Side-chain replacements in a minibinder against a bacterial cysteine-rich small domain-containing protein

The surface that the binder covers on its target, a bacterial cysteine-rich small domain-containing protein, combines loops rich in aromatic residues and cysteines with neighboring helices that are largely hydrophobic but offer a few polar groups. The 70-residue minibinder meets it mainly through its second and fourth helices. All structures and binding outcomes described here are predictions, with no experimental measurements behind them.

Target sequence: MAAEEKTGLTMKPEESRYSFFQHKDCEFFPCHKTDRPEDFNCLFCYCPLYTLGSACGGNCSWLPDGTKDCSACLIPHGRKSYGYVVSKFGELAALAKKNR

Starting binder sequence: QLLRFHEEKLKGMSEQQRASSYKSLVILMYANGELPSREEIRRAFDEQLEKYPEYADDLKHFVDEFRKYL

Backbone model:
Amino acid sequence: MAAEEKTGLTMKPEESRYSFFQHKDCEFFPCHKTDRPEDFNCLFCYCPLYTLGSACGGNCSWLPDGTKDCSACLIPHGRKSYGYVVSKFGELAALAKKNR
Amino acid sequence: QLLRFHEEKLKGMSEQQRASSYKSLVILMYANGELPSREEIRRAFDEQLEKYPEYADDLKHFVDEFRKYL
């Protein structure tokens, strides 16, 4: 990584501080199974899309009691997750309007 | 089970980890109708900006993006 400009590529937005954060001192880091812990994003430590249920687009399952289980899901924990979460803001706003 | 796991996770967190978790919490409260106005959402985030000034630029970016949908 001595010269990122040499390949004709620029730094992607998902590498910006506002979109990517790792808390490597966390006792649970990485708190989901991943084969690339260097890409694990802690920016959304608790998933903001949880209330969308199955419409979140993530890898969730449902426990026998109806509880949403996101333990195998990496949707909020990747380098592109900020953009994905932002893309769901319209759906979150619609849900909020319905619950008012 | 999930609530207890979540509480234990928050219990062991530093102030920075807690600040990171509040983004999700605010969004989840909003979706449930608990923060129904732009001003209520802004107030929830402003408290975090005062407590964690090192996050100010990062948190503001998130809030400004979310504001477009209110």
């Amino acid at each position: 990584m001595a010269a990122e400009e040499k390949t004709g590529l620029t730094m992607k937005p998902e590498e910006s501080r506002y979109s990517f954060f790792q808390h490597k001192d966390c006792e649970f880091f990485p708190c989901h199974k991943t084969d690339r812990p260097e890409d694990f994003n802690c920016l959304f430590c608790y998933c903001p899309l949880y209330t969308l249920g199955s419409a979140c687009g993530g890898n969730c399952s449902w426990l026998p009691d109806g509880t949403k289980d996101c333990s195998a899901c990496l949707i909020p924990h990747g380098r592109k997750s900020y953009g994905y979460v932002v893309s769901k803001f319209g759906e979150l706003a619609a849900l909020a309007k319905k619950n008012r | 089970q999930l609530l207890r796991f979540h509480e234990e996770k928050l219990k062991g967190m530093s102030e920075q980890q807690r600040a990171s978790s509040y983004k999700s919490l605010v969004i989840l409260m909003y979706a449930n109708g608990e923060l129904p106005s732009r001003e209520e959402i802004r107030r929830a985030f402003d408290e975090q900006l005062e407590k964690y000034p090192e996050y100010a630029d990062d948190l503001k970016h998130f809030v400004d993006e979310f504001r477009k949908y209110l």

Each mutant is made from the best design so far and compared with it. Target residues are labeled as such, and all others belong to the binder.

The first mutant carries S14P, in the loop before helix 2, where serine only grazes target H23. In terms of predicted binding, S14P is an improvement over the starting design, and it is carried forward. Proline rests more fully against target H23, and Y30 gains a hydrogen bond to target R100, although I27 and A31 lose contact with target P48 and T51, respectively. The proline ring may both steady the loop and offer the histidine a nonpolar surface.

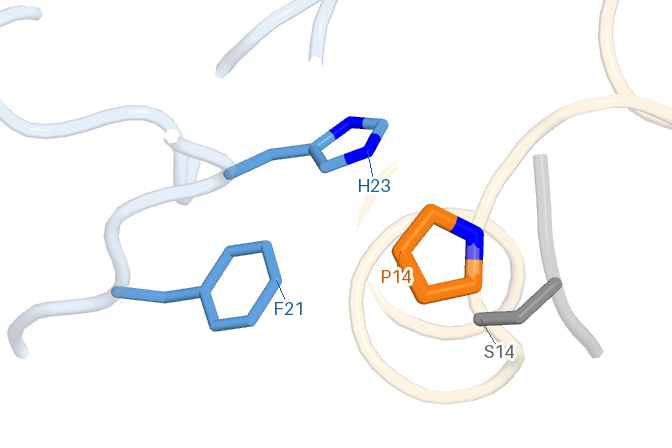
S14P beside target F21 and H23, with the old binder laid onto the new pose, the old side chain gray, the new one orange and target residues blue. Here and below, any dashes link polar atoms that lie close in one sampled model; the text follows the consensus of the predictions, so the two can differ.

A31L changes a helix 2 alanine whose backbone forms a hydrogen bond with target N99. Given A31L, the mutant is expected to fall far short of the best design so far in binding the target. No reliable bound arrangement emerges, so its contacts cannot be assigned. One possibility is that the helix lies too close to the target here to accommodate leucine.

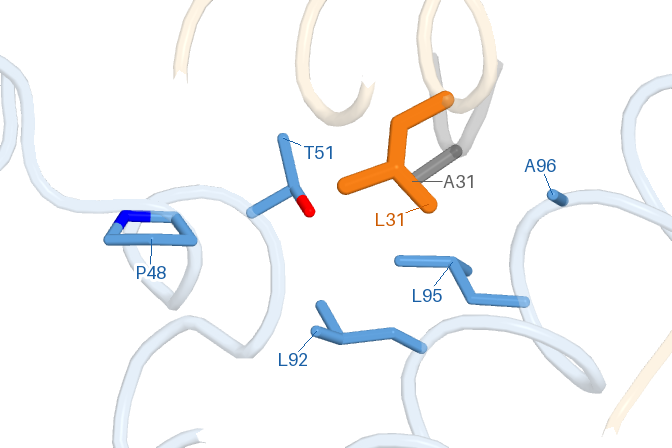
A31L with target P48, T51, L92, L95 and A96.

In helix 4, H61K replaces a histidine that leans on target Y18 and hydrogen-bonds through its backbone to target Y82. The mutant's predicted affinity probably sinks below that of the best design so far. Lysine merely brushes target Y82, and both the D58 salt bridge to target R17 and the Y30 hydrogen bond to target R100 disappear. A flat ring may suit these tyrosines better than a flexible, positively charged chain.

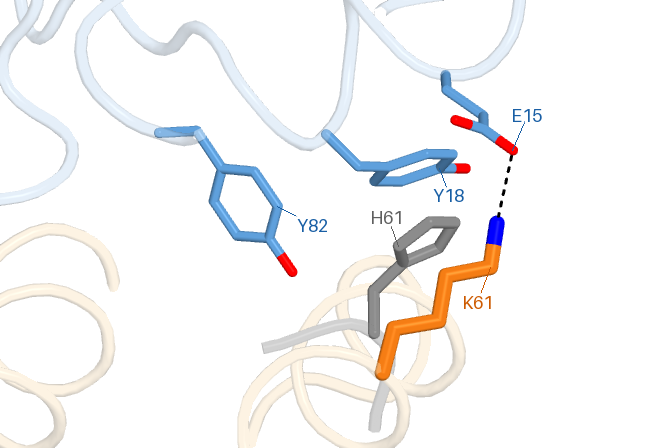
H61K near target E15, Y18 and Y82.

K23W+A31M alters helix 2 at a lysine that lightly touches target L43 and F44 and at the alanine bonded to target N99. In modelled binding, this mutant underperforms the best design so far. Its placement on the target is too uncertain to describe. Crowding at position 31 would agree with A31L, but the tryptophan may also contribute.

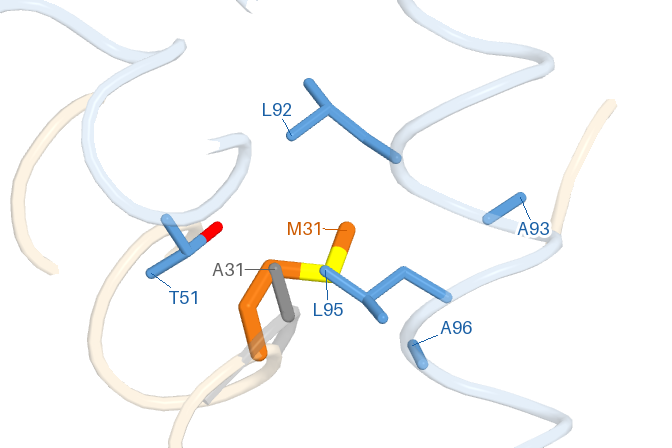
The A31M replacement with target T51, L92, A93, L95 and A96.

E54A removes a loop carboxylate from a residue whose backbone hydrogen-bonds to target R17. For computed binding, it is neither a gain nor a loss relative to the best design so far, and E54 stays. Alanine makes the same bond, while Q17 picks up contact with target C45. Because the bond comes from the main chain, the glutamate side chain appears dispensable.

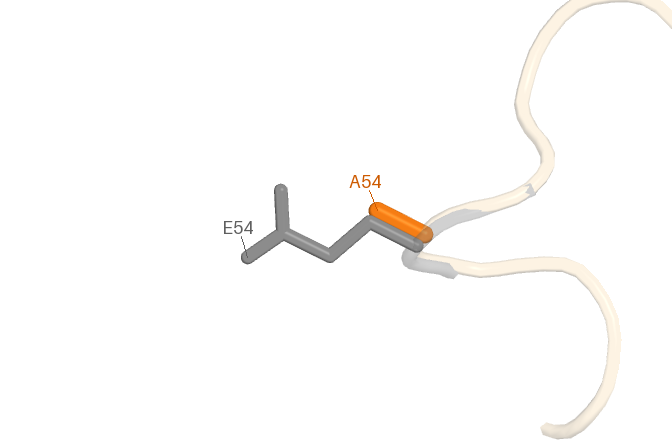
E54A, with no target residue close enough to be drawn.

S24I replaces a helix 2 serine that nestles against target Y46 and P48 and hydrogen-bonds to that tyrosine's backbone. With this replacement, the mutant is expected to bind less well than the best design so far. Isoleucine touches target F44, Y46 and P48 but cannot make the bond, and L25 and L28 lose contact with target Y46 and Y50, respectively. Extra hydrophobic surface apparently does not compensate for the close fit of a small hydroxyl-bearing side chain.

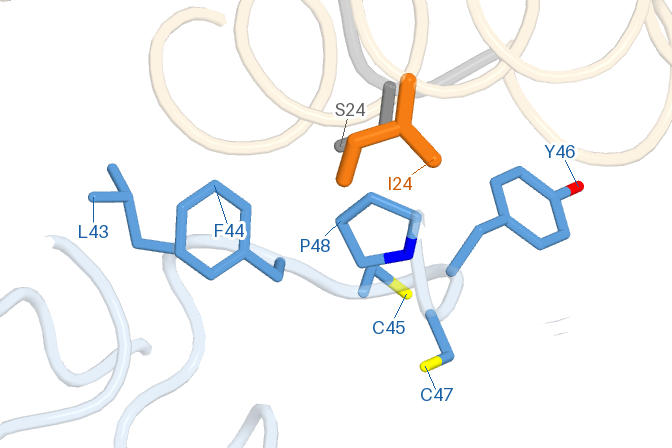
S24I along the target loop from L43 through P48.

One helical turn earlier, S20W replaces a serine that touches target L43 and hydrogen-bonds to its backbone. Predicted affinity probably stays level with that of the best design so far, so serine is retained. Tryptophan still lies against target L43, without the bond. The position seems to have room for a large ring, whose nonpolar contact may offset the lost polar one.

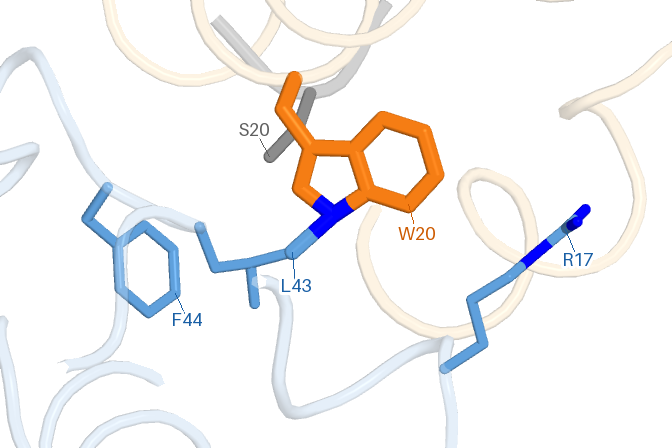
S20W near target R17, L43 and F44.

K23M changes only the helix 2 lysine that skims target L43 and F44. The mutant's computed binding outperforms that of the best design so far, and K23M joins S14P. Methionine makes no persistent target contact, though H61 now rests against target Y82 and forms a side-chain hydrogen bond with it. Direct contacts at position 23 do not explain the gain; removing a charge beside a hydrophobic patch may lower the cost of shedding water.

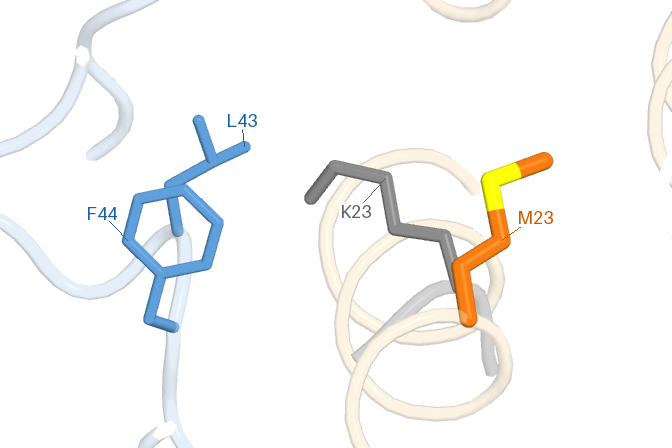
K23M near target L43 and F44.

F66T replaces a helix 4 phenylalanine that lies against target F89. In predicted binding, it neither gains nor loses ground against the best design so far, and it is not kept. Threonine still reaches target F89. Y69 loses contact with target A93, while Q16 gains contact with target L43 and D58 engages target R17 and Y18 more fully, changes that may balance the loss of the ring.

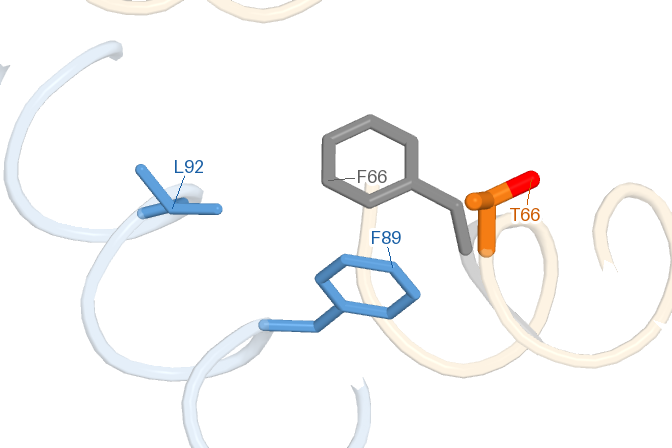
F66T beside target F89 and L92.

M13E puts a carboxylate in the loop before helix 2, where methionine touches target C45. Given M13E, binding is expected to fall short of the best design so far. Glutamate hydrogen-bonds to target H23 instead, and S21 bonds to the backbone of target C45, but S24 no longer fits against target Y46. The new polar interactions may not repay the loss of nonpolar cover over the cysteine.

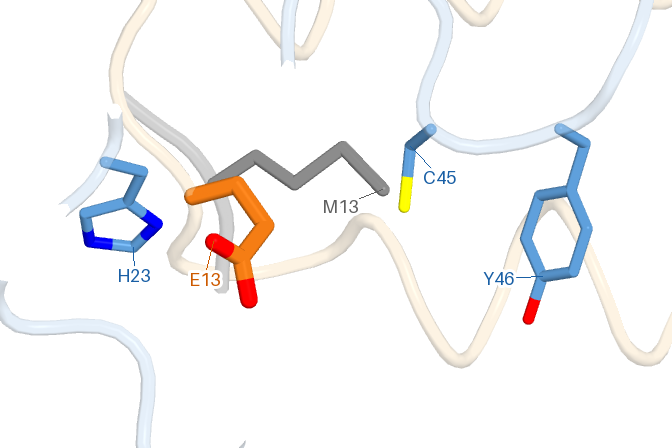
M13E with target H23, C45 and Y46.

L3N+L28I changes two leucines: L3, in the N-terminal loop, has no lasting target contact, while L28, in helix 2, meets target P48, Y50 and T51. The mutant's predicted affinity probably rises far above that of the best design so far, and both replacements are carried forward. N3 remains uninvolved at the interface and I28 keeps the same partners, while Q16 gains contact with target L43 and I27 with target P48. Isoleucine may seat the helix better, and asparagine may suit an exposed position, but their contributions cannot be separated.

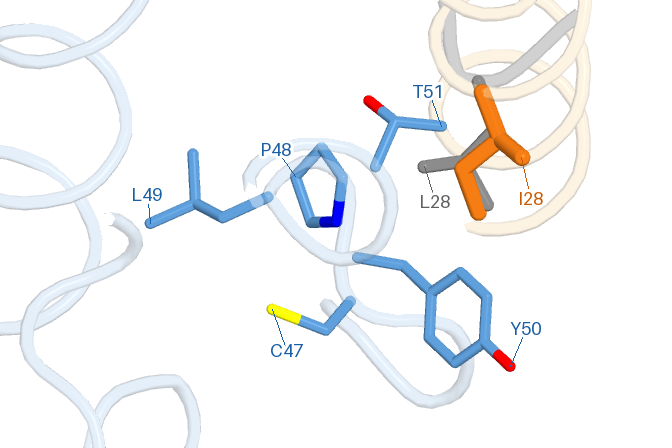
The L28I replacement with target C47, P48, L49, Y50 and T51.

I28H then replaces that isoleucine, which sits against target P48, Y50 and T51. In terms of modelled binding, I28H is a step backward from the best design so far. Histidine retains target Y50 and T51, but neither it nor I27 touches target P48, and H6 loses its hydrogen bond to target Y46. A flat, polar ring probably fits around the proline less well than an aliphatic chain.

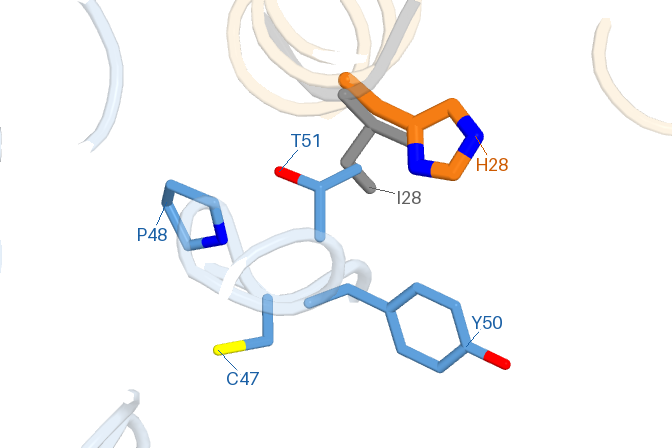
I28H with target C47, P48, Y50 and T51.

I28V+A31V shortens the same isoleucine and enlarges A31, which now touches target T51 as well as bonding to target N99. This mutant is expected to bind far less well than the best design so far. V28 keeps only target T51, losing target P48 and Y50, whereas V31 adds target L92 and L95. Too little reach at position 28, too much bulk at position 31, or both could be responsible.

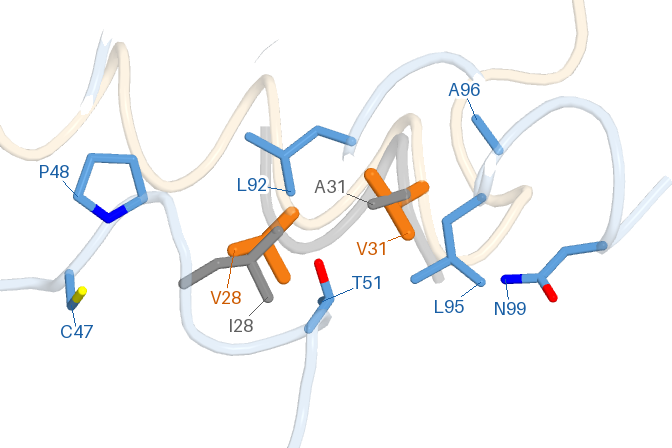
I28V+A31V with target C47, P48, T51, L92, L95, A96 and N99.

S24Q returns to the serine that fits against target Y46 and P48 and bonds to the tyrosine's backbone. Computed affinity probably drops far below that of the best design so far. Glutamine bonds to the backbone of both target L43 and Y46 and also reaches target F44, yet Q16 loses target L43, and Q17 no longer nestles against target H23 and C42. As with isoleucine, a larger side chain seems to gain local contacts by disturbing the seating of the helix.

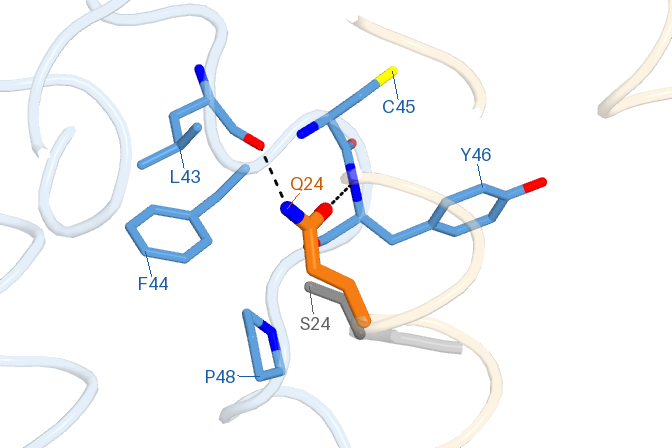
S24Q with target L43, F44, C45, Y46 and P48.

S37T+F62N changes a loop serine that grazes target R100 and a helix 4 phenylalanine lodged among target F44, Y82 and F89. In predicted binding, the mutant underperforms the best design so far by a wide margin. T37 has no stable target contact, and N62 keeps its contact and backbone hydrogen bond with target Y82 but loses both target phenylalanines. Breaking up this aromatic cluster is a plausible cause, although neither replacement is tested alone.

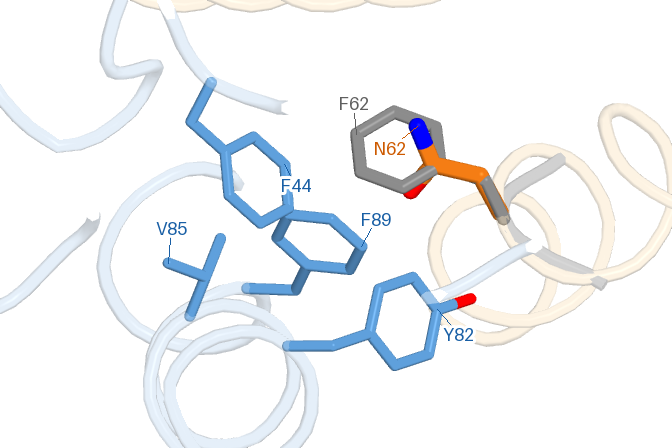
The F62N replacement with target F44, Y82, V85 and F89.

S21T+A31E alters helix 2 at a serine touching target Y46 and at the alanine that meets target T51 and N99. For computed binding, the pair is a large step backward from the best design so far. T21 adds target C45, and E31 reaches target L92 and A96, bonding to the latter's backbone. Meanwhile, H6 loses its hydrogen bond to target Y46, S24 its snug fit against that residue, and Q16 its contact with target F21. A bulky charged group in a close, mostly nonpolar site may be costly, though threonine could share the blame.

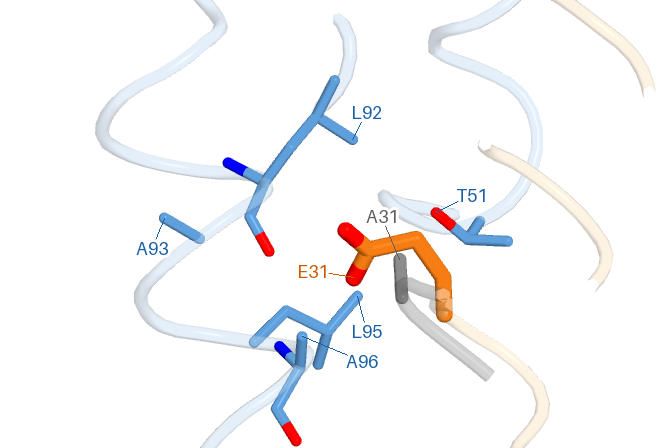
The A31E replacement with target T51, L92, A93, L95 and A96.

F66V again replaces the helix 4 phenylalanine that lies against target F89. Given F66V, the mutant is expected to trail the best design so far in binding. Valine still touches target F89 and L70 gains target L92 and A93, but I27 loses target L92, Y69 loses target A93, and Q16 loses target L43. Since the similarly sized threonine is tolerated in an earlier background, loss of the ring alone is an insufficient explanation; the surrounding shifts may matter more.

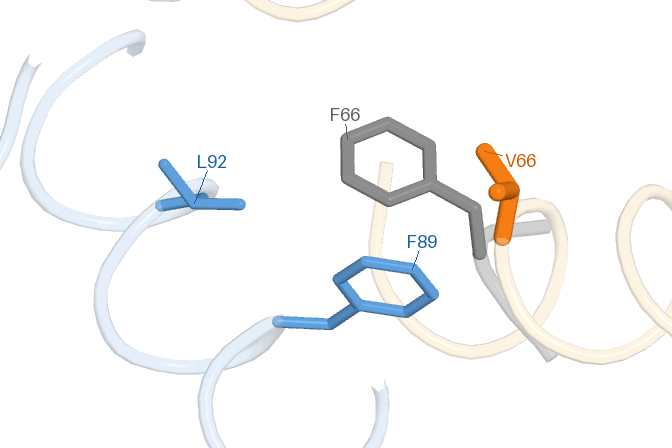
F66V beside target F89 and L92.

The best design overall carries L3N+S14P+K23M+L28I and is predicted to bind far better than the starting design.

Final binder sequence: QLNRFHEEKLKGMPEQQRASSYMSLVIIMYANGELPSREEIRRAFDEQLEKYPEYADDLKHFVDEFRKYL

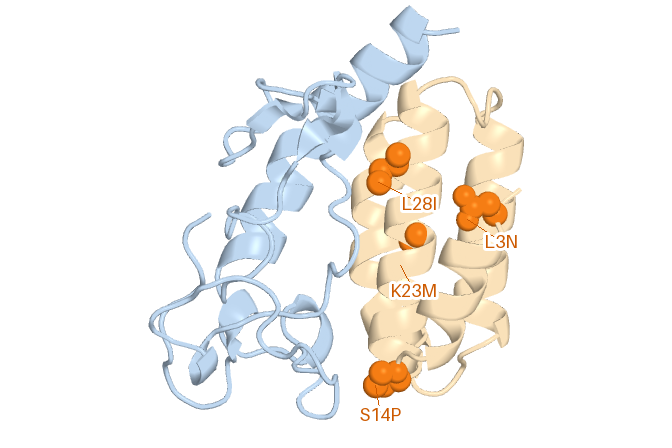
The final complex, with the target pale blue, the binder pale orange and side chains that differ from the start shown as orange spheres.

Against this target, the predictions favor a second helix seated closely along the loop spanning target C42 to P48. Q16, Q17, S20 and S24 supply hydrogen bonds to the target backbone. Position 24 favors serine over either larger residue tried, whereas position 20 tolerates tryptophan. I27 and I28 provide aliphatic cover for target P48, and histidine is less suitable at position 28. Alanine is the safest choice at position 31: every mutant with a larger residue there fares worse, although only leucine is tested alone.

Around this helix, the predictions favor methionine over glutamate at position 13, proline at position 14 and methionine over lysine at position 23. On helix 4, they favor histidine at position 61 beside target Y18 and, on the evidence of a double mutant, phenylalanine at position 62 among target F44, Y82 and F89. Position 66 accepts phenylalanine or threonine but fares worse with valine, and position 54 does not need its charge. The changes to avoid are added bulk where helix 2 lies closest, charge beside nonpolar patches, and loss of reach toward target P48 or the aromatic cluster, even when the replacement brings new contacts of its own.